# Substitutions in a minibinder against ATP synthase subunit delta

Target sequence, ATP synthase subunit delta from Bacillaceae (possibly a single domain): MMVAKRYAKAMFELALEQGRLDEIAADLTLIRDSIDQHAPWREWLANPQVSAQDKQSAVRQLYGEKVSPEVLHLLLILLKNRRALLISQVVRSYLDMVDEYKGVVHAHVSSAFPLTETEEEHLAASLKELTGKTEVVLHKETDPELIGGVLVRIGDRLYDGSVRGLLQRMEKQLVTA

Starting design, a 67-residue minibinder: SSAGRKLTPAENRLGIVVMAILMSLMAKYTEKLKRAGASKGKVREAESNFYGFERMKQSYERQLAAY

Predicted starting complex, target first:
């Protein structure tokens, strides 16, 4: 059982009670992206030779006007308890709880060329029907090495767009649904 | 290619959508090859793949219509 889930659940319950799930999600995502995209900052926060007081001071200055007090407080508590490494896990757990509450699924789509808006709409609608979820959110990226293929990932399931591979996976995977 | 079980309507609709996307992507790739001056053989191969996806799409459409 992850300590990160306990922090995330406390934050989720608070945000749900206050009707602020999306605001808190945006704040937590901002912090995660800041840390994940800046290796020197991430490494500094993880360095045990840097005092918790110094980490807390830097975090207040960097995020104090950018996120809600509740999110800032969560981050300061994690640093006080020397759990800076859990920040990303806490954010992921919180977002998973919001997705579960809302019936949202995320589909990661890779293709050699951008999909048209119509293609995106049709793909999202088809995935929504197949999964039975309330909403499907597409996360799109391009990969020139895919040539004329498309790659769709939902959780641990990967749907390769090659003709032969897709048919085999659709038959196998969709039988169990 | 023949799996022995009948796809549900939702599975057939997904197949139709995915094949349409593959046709669109292959068409864009074919145009990129032509602009780059790729060999006629490479262009014909890409075009063949496009029509292969089209035939697959039509197969899903026929299966869906049989419901």
């Amino acid at each position: 059982m992850m300590v990160a889930k306990r922090y995330a659940k406390a934050m989720f319950e608070l945000a749900l009670e206050q009707g602020r799930l999306d605001e808190i999600a945006a704040d937590l995502t901002l912090i995660r992206d800041s840390i994940d995209q800046h290796a020197p900052w991430r490494e500094w926060l993880a360095n045990p030779q840097v005092s918790a007081q110094d980490k807390q001071s830097a975090v207040r200055q960097l995020y104090g006007e950018k996120v809600s007090p509740e999110v800032l407080h969560l981050l300061l508590i994690l640093l006080k308890n020397r759990r800076a490494l859990l920040i990303s896990q806490v954010v992921r757990s919180y977002l998973d709880m919001v997705d579960e509450y809302k019936g949202v699924v995320h589909a990661h789509v890779s293709s050699a060329f951008p999909l048209t808006e119509t293609e995106e709409e049709h793909l999202a609608a088809s995935l929504k029907e197949l999964t039975g979820k309330t909403e499907v959110v597409l996360h799109k990226e391009t990969d020139p090495e895919l040539i004329g293929g498309v790659l769709v990932r939902i959780g641990d399931r990967l749907y390769d767009g090659s003709v032969r591979g897709l048919l085999q996976r659709m038959e196998k995977q969709l039988v169990t649904a | 290619s023949s799996a022995g079980r009948k796809l549900t309507p939702a599975e057939n609709r997904l197949g139709i959508v995915v094949m349409a996307i593959l046709m669109s992507l292959m068409a864009k790739y074919t145009e990129k090859l032509k602009r780059a001056g790729a060999s006629k053989g490479k262009v014909r191969e890409a075009e063949s793949n496009f029509y292969g996806f089209e035939r697959m799409k039509q197969s899903y459409e026929r299966q869906l219509a049989a419901y």

The site combines a target helix (E119 to L130), loops around F113 and G148, a strand carrying V150, and the stretch from Y159 to Q173. The binder's first helix lies across it: R13 forms a salt bridge with target E129, S24 hydrogen-bonds to target E119, and V17, I21, L22 and L25 supply nonpolar contacts. From the binder's second helix, F53 meets target V163.

All structures and changes in binding described here come from computation, not experiment.

## 1. L14Y

Built from the starting design, the L14Y variant is predicted to be the weaker binder. L14, in the binder's first helix, makes a backbone hydrogen bond to target S126. With tyrosine there, the binder cannot be placed reliably, perhaps because the ring is too bulky to lie against the target helix. L14 stays.

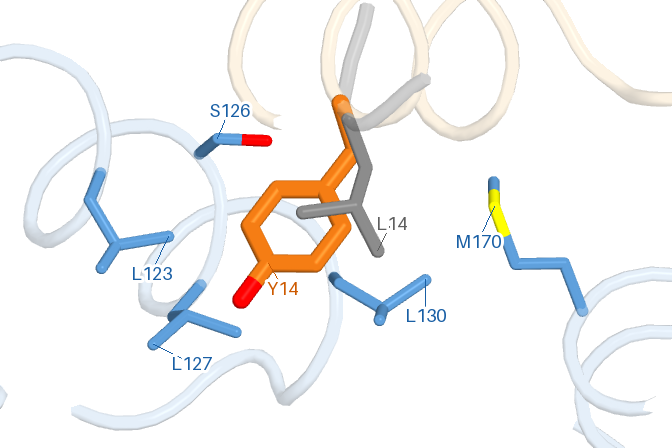
L14Y laid onto the earlier pose near target S126, L127 and L130, with the old side chain gray, the new one orange and target residues blue. These views use one predicted model apiece and draw its polar contacts as dashes; the text goes by what most predictions agree on, which may be fewer bonds.

## 2. L14I + L22F + F53I

For the L14I + L22F + F53I variant, predicted binding deteriorates. The original residues touch target S126 (L14), G149, V150 and G161 (L22), and V163 (F53). Reshaping these hydrophobic side chains together leaves the pose uncertain, and no single substitution can be blamed. The starting design stands.

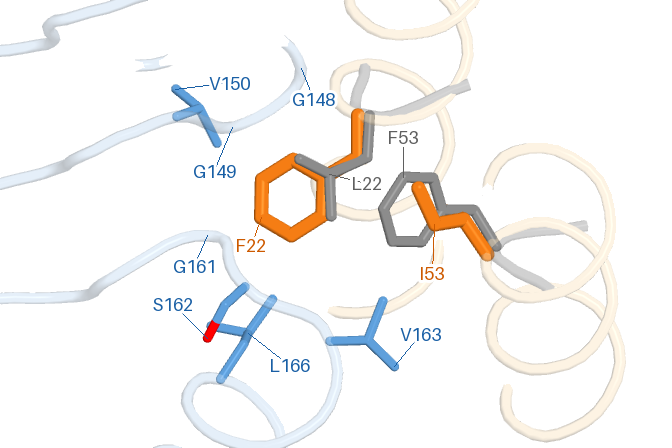
L22F and F53I laid onto the earlier pose, with target G149, V150, G161 and V163.

## 3. F53Y

Computed against the starting design, F53Y is strongly positive for binding. F53 rests against target V163, whereas Y53 has no consistent partner. The binder shifts, however, bringing L14 against target L127, L25 against target L115 and M26 against target G148. The gain may come from this new seating, though the contacts do not show how an added hydroxyl causes it. F53Y is carried forward.

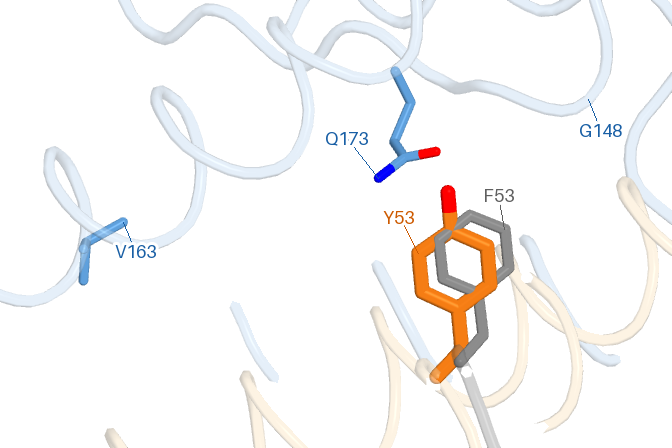
F53Y with target G148, V163 and Q173.

## 4. L25V

According to the prediction, the L25V variant binds far worse than the best design so far. L25 reaches from the first helix to target S111, F113, L115 and G148. Valine is shorter and less suited to a helix, so it plausibly fails to fill that space, and no dependable pose emerges. Leucine is kept.

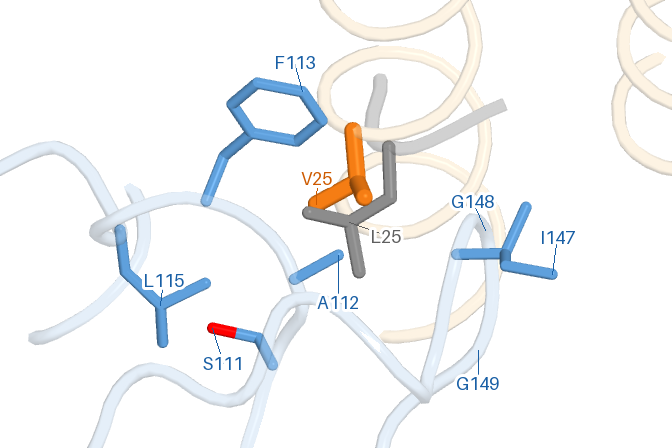
L25V with target S111, F113, L115 and G148.

## 5. V43I

The V43I substitution severely compromises predicted affinity. V43 sits in the second helix without any lasting target contact, yet adding a methylene group leaves the binder's placement unresolved. The contacts do not explain this result, and V43 is retained.

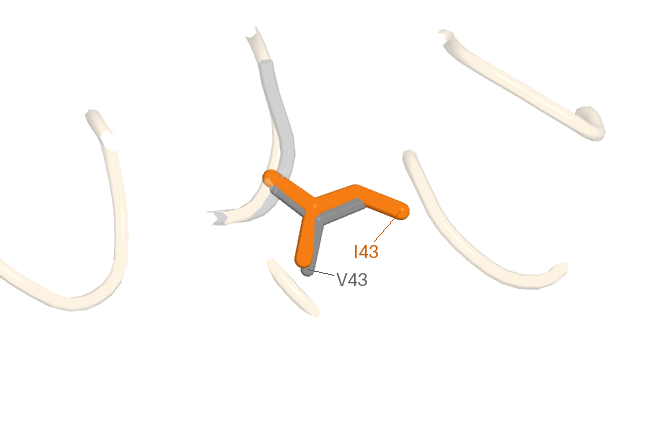
V43I laid onto the earlier pose, with no target residue close enough to draw.

## 6. E11K + R13Q + K28F + Y29F

The E11K + R13Q + K28F + Y29F variant is expected to be a much weaker binder than the best design so far. Beforehand, E11 grazes target L130, R13 pairs with target E129, K28 lies against target F113 and Y29 against target I147. Afterwards, the pose is too uncertain to read. Glutamine cannot form the salt bridge, but the charge reversal at 11 or the changes farther along the helix could matter as much. None is adopted.

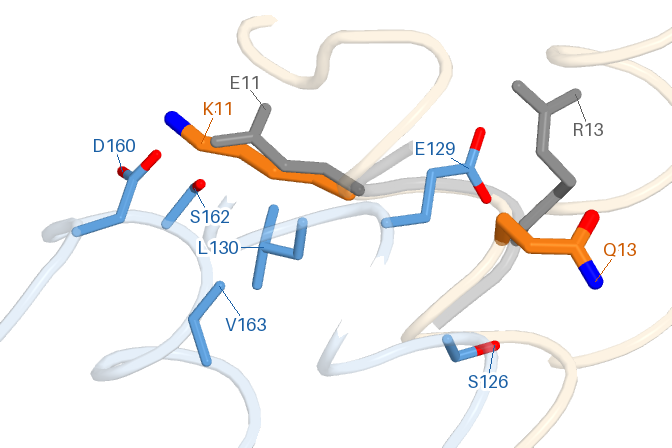
E11K and R13Q laid onto the earlier pose, with target S126, E129 and L130.

## 7. L14Y

For L14Y, now in the design carrying Y53, predicted binding deteriorates sharply. Here L14 nestles among target S126, L127 and L166, and tyrosine again gives no trustworthy pose. Both results suggest that this largely nonpolar spot suits leucine better than a large ring with a polar tip. L14 remains.

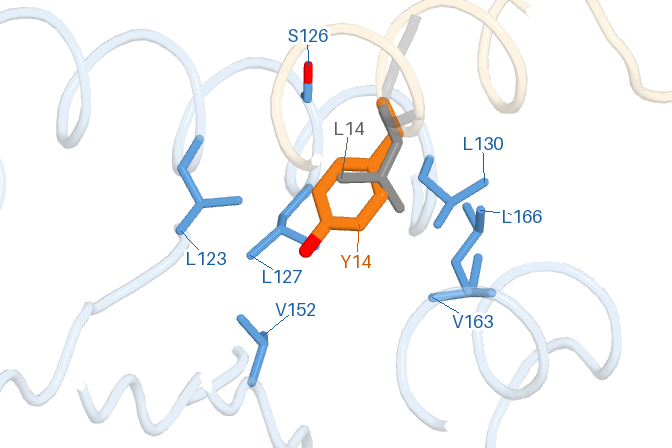
L14Y laid onto the earlier pose, with target S126, L127 and L166.

## 8. L22A

Computed against the best design so far, L22A is positive for binding. L22 presses against target G149 and V150, while alanine only brushes target G148, V150 and G161. The binder shifts: L14 gains target Y159, I21 trades target L123 for V150, and Y53 hydrogen-bonds to the backbone of target G161, although L25 loses target S111.

Glycines leave the target's backbone exposed, and a small side chain probably lets the helix settle against that surface. L22A is carried forward.

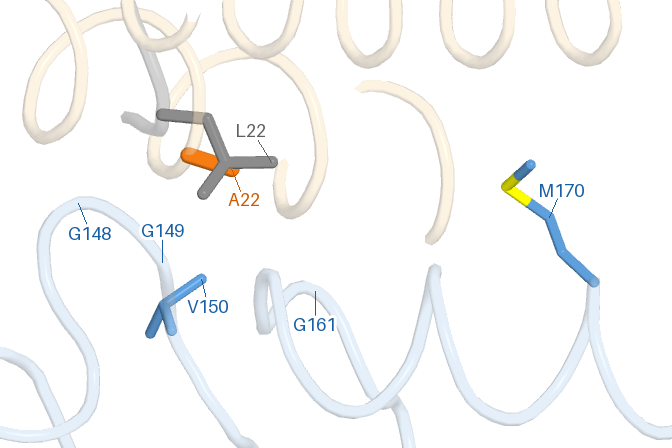
L22A with target G148, G149, V150 and G161.

## 9. R13K + M26Q + R44K + Y53F

According to the prediction, the R13K + M26Q + R44K + Y53F variant binds far worse than the best design so far. K13 preserves the salt bridge to target E129, and position 44 makes no regular contact either way. M26 lies against target G148 and shares a backbone hydrogen bond with it, but Q26 only skims the area, and L25 loses G148 too. F53 stays against target G161 to V163 without tyrosine's hydrogen bonds.

Loosening around target G148 is a plausible cause, though no substitution is isolated. The variant is dropped.

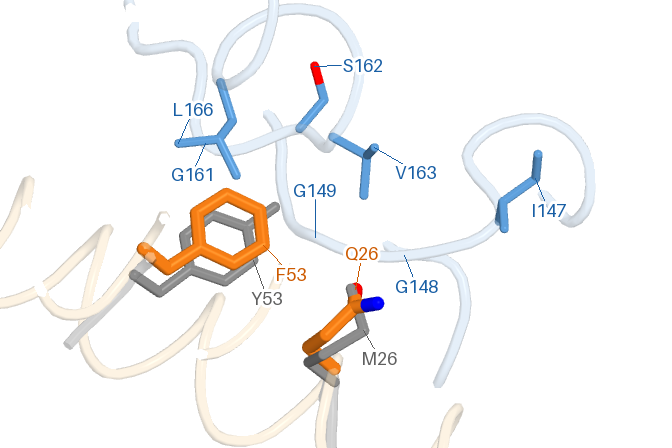
Y53F and M26Q with target I147, G148, G161, S162 and V163.

## 10. G4R + P9M + R13K + S59L

The G4R + P9M + R13K + S59L combination boosts predicted affinity. Positions 4, in the N-terminal loop, and 9, in the first helix, stay clear of the target. K13 maintains the salt bridge to target E129, and L59 in the second helix adds a faint touch with target Q173.

Such small contact changes do not account for the gain. Methionine and leucine favor helices, which might help, but credit cannot be divided. All four are carried forward.

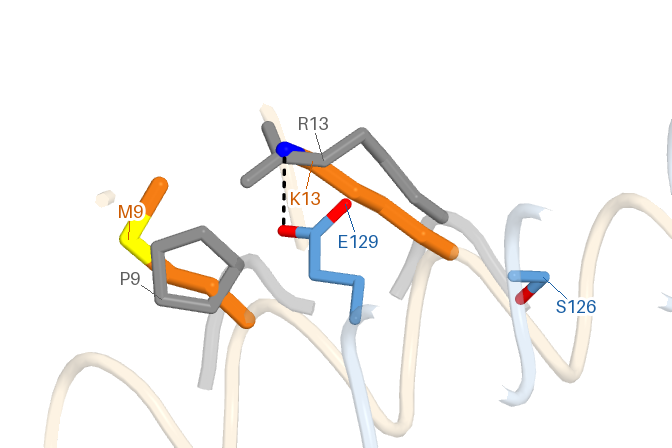
R13K and P9M with target S126 and E129.

## 11. V18I + M19F + Y53F + Y67Q

Built from the best design so far, the V18I + M19F + Y53F + Y67Q variant is predicted to be neither stronger nor weaker. The larger I18 and F19 firm up slight contacts with target V152 and G161, respectively, and M26 gains target I147. F53 lies across the target's G161 region but gives up its hydrogen bonds, while M56 loses target L166. Position 67 remains uninvolved.

Added packing may offset the losses. The result also shows that Y53F can be tolerated in some combinations. Nothing is adopted.

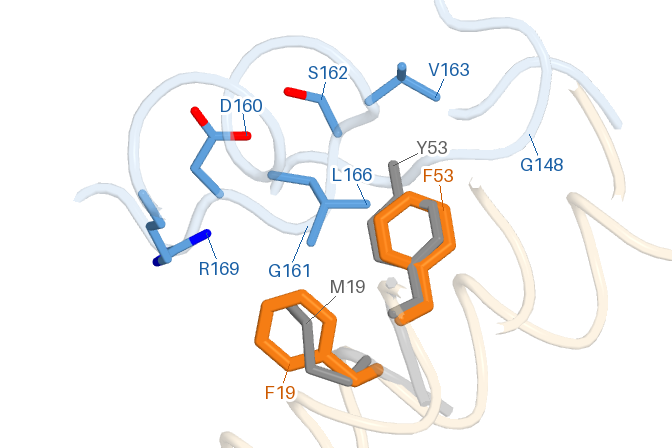
Y53F and M19F with target G161, S162, V163 and L166.

## 12. L25P

For the L25P variant, predicted binding deteriorates greatly. Proline still meets target F113 and G148, as leucine does, but S24 loses its hydrogen bond to target E119 and Y29 loses target F113. Lacking a backbone NH, proline probably distorts the first helix and displaces its neighbors. L25 stays.

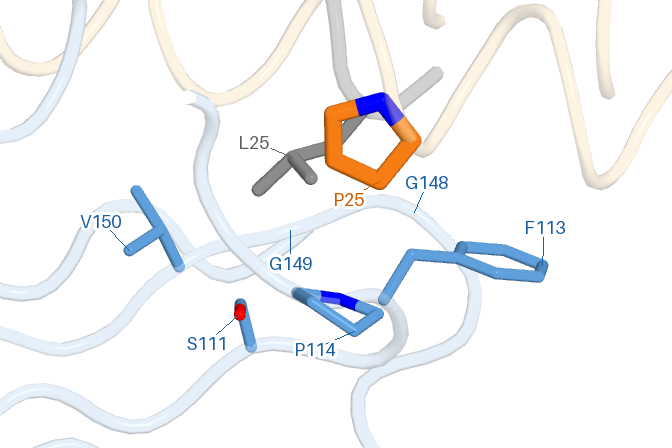
L25P with target S111, F113 and G148.

## 13. S1M + N12L + G15K

Computed against the best design so far, S1M + N12L + G15K is positive for binding. Neither the N-terminal residue nor position 12 engages the target before or after. K15 lightly touches target Y159, where glycine made no contact, and L14 gains packing against target S126.

Replacing asparagine and glycine with better helix formers may steady the first helix, though their separate effects are unknown. All three substitutions are carried forward.

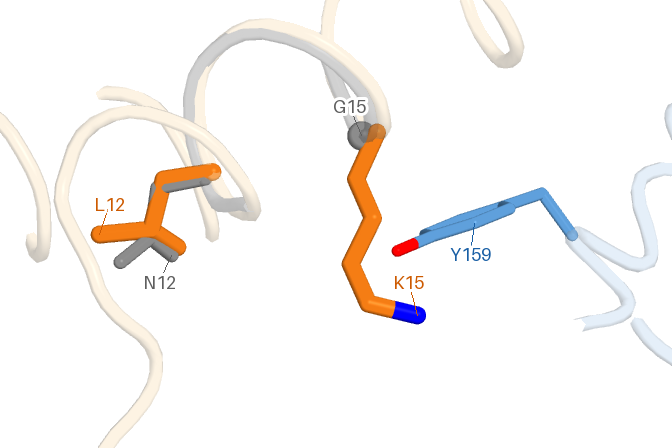
G15K and N12L with target Y159.

## 14. Y53T

According to the prediction, the Y53T variant binds worse than the best design so far. Y53 hydrogen-bonds to the backbone of target G161, S162 and V163 and leans against target G161 and L166. Threonine also has a hydroxyl but appears too short to deliver it, and only grazes L166. New contacts from E11, K15 and A22 to target L130, Y159 and G161, respectively, do not compensate. Tyrosine is kept.

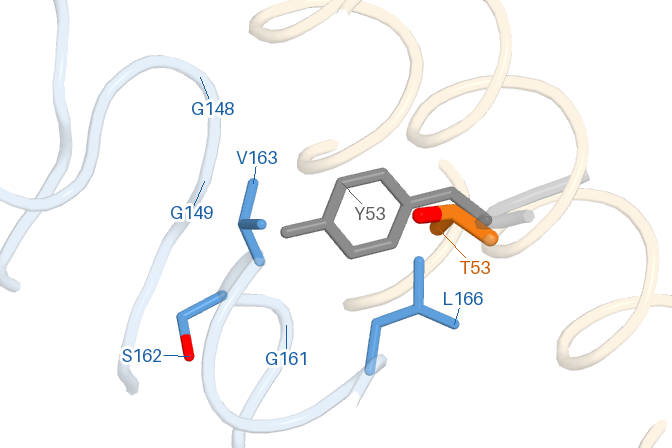
Y53T with target G161, S162, V163 and L166.

## 15. I21Q

The I21Q substitution badly compromises predicted affinity. I21, midway along the first helix, fits among target L115, E119 and V150. Glutamine exchanges that packing for a hydrogen bond to the E119 backbone, and V17 loses target H122. A polar amide seems a poor replacement in this mostly hydrophobic spot, so I21 remains.

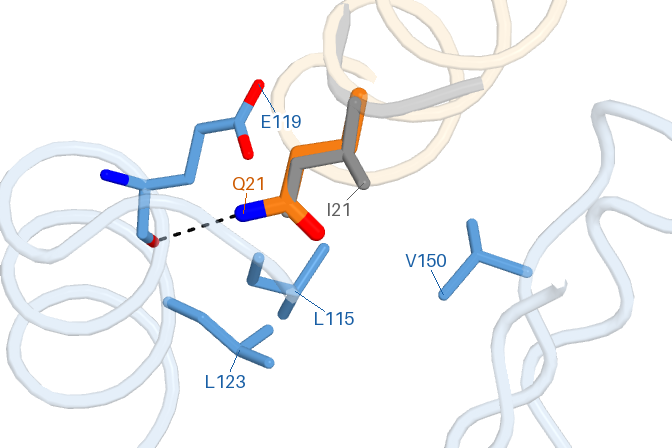
I21Q with target L115, E119, L123 and V150.

## 16. M56A

The M56A variant is modelled as a weaker binder than the best design so far. M56 extends from the second helix to target L166 and R169, whereas alanine scarcely reaches L166. E11 gains target L130 and Y53 gains packing with target V163, but these apparently cannot replace methionine's long nonpolar side chain. M56 is retained.

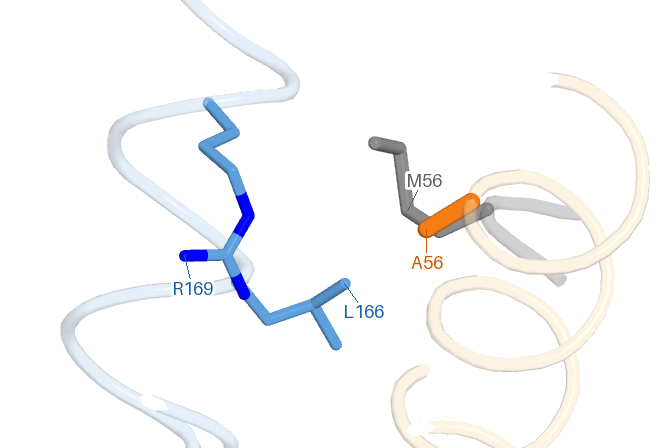
M56A with target L166 and R169.

## 17. Y53R

For the Y53R variant, predicted binding deteriorates. Arginine hydrogen-bonds to the backbone of target G148 and G161 and lies against target S162, but lacks tyrosine's bonds to S162 and V163 and its contact with L166. Elsewhere, A22 gains target G161, and L25 takes over from I21 against target L115. A flexible, charged donor seems to suit this surface less well than an aromatic ring. Y53 stays.

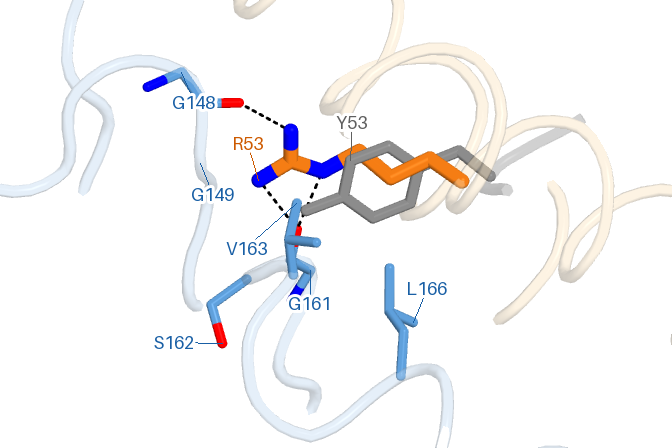
Y53R with target G148, G161, S162, V163 and L166.

## The final design and what the target wants

The best design overall is variant 13, which carries S1M + G4R + P9M + N12L + R13K + G15K + L22A + F53Y + S59L. It is predicted to bind far better than the starting design, with a confidently modelled interface.

Final sequence: MSARRKLTMAELKLKIVVMAIAMSLMAKYTEKLKRAGASKGKVREAESNFYGYERMKQLYERQLAAY

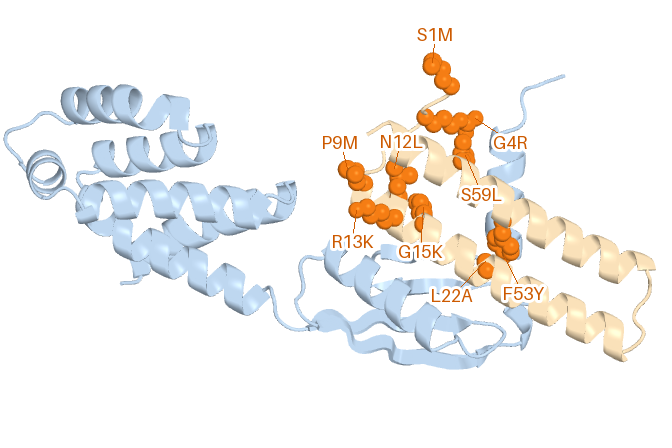
The final complex, with the target pale blue, the binder pale orange and side chains that differ from the start as orange spheres.

The predictions favor a first helix with a nonpolar face: L14 against target L127 and Y159, V17 against target H122 and L123, I21 against target L115 and V150, and L25 against target F113 and G148. Position 22 does better with alanine than leucine beside the target's glycines. M26, K28, Y29 and K32 cover the target's F113 and I147 loops, while K13 pairs with target E129 and S24 with target E119, although none of these is tested alone.

On the second helix, the predictions favor tyrosine at 53, combining a ring with hydrogen bonds to the target backbone at G161 to V163, and a long nonpolar residue at 56 for target L166 and R169. They disfavor tyrosine at 14, glutamine at 21, valine or proline at 25, threonine or arginine at 53, alanine at 56 and, for reasons the contacts leave open, isoleucine at 43.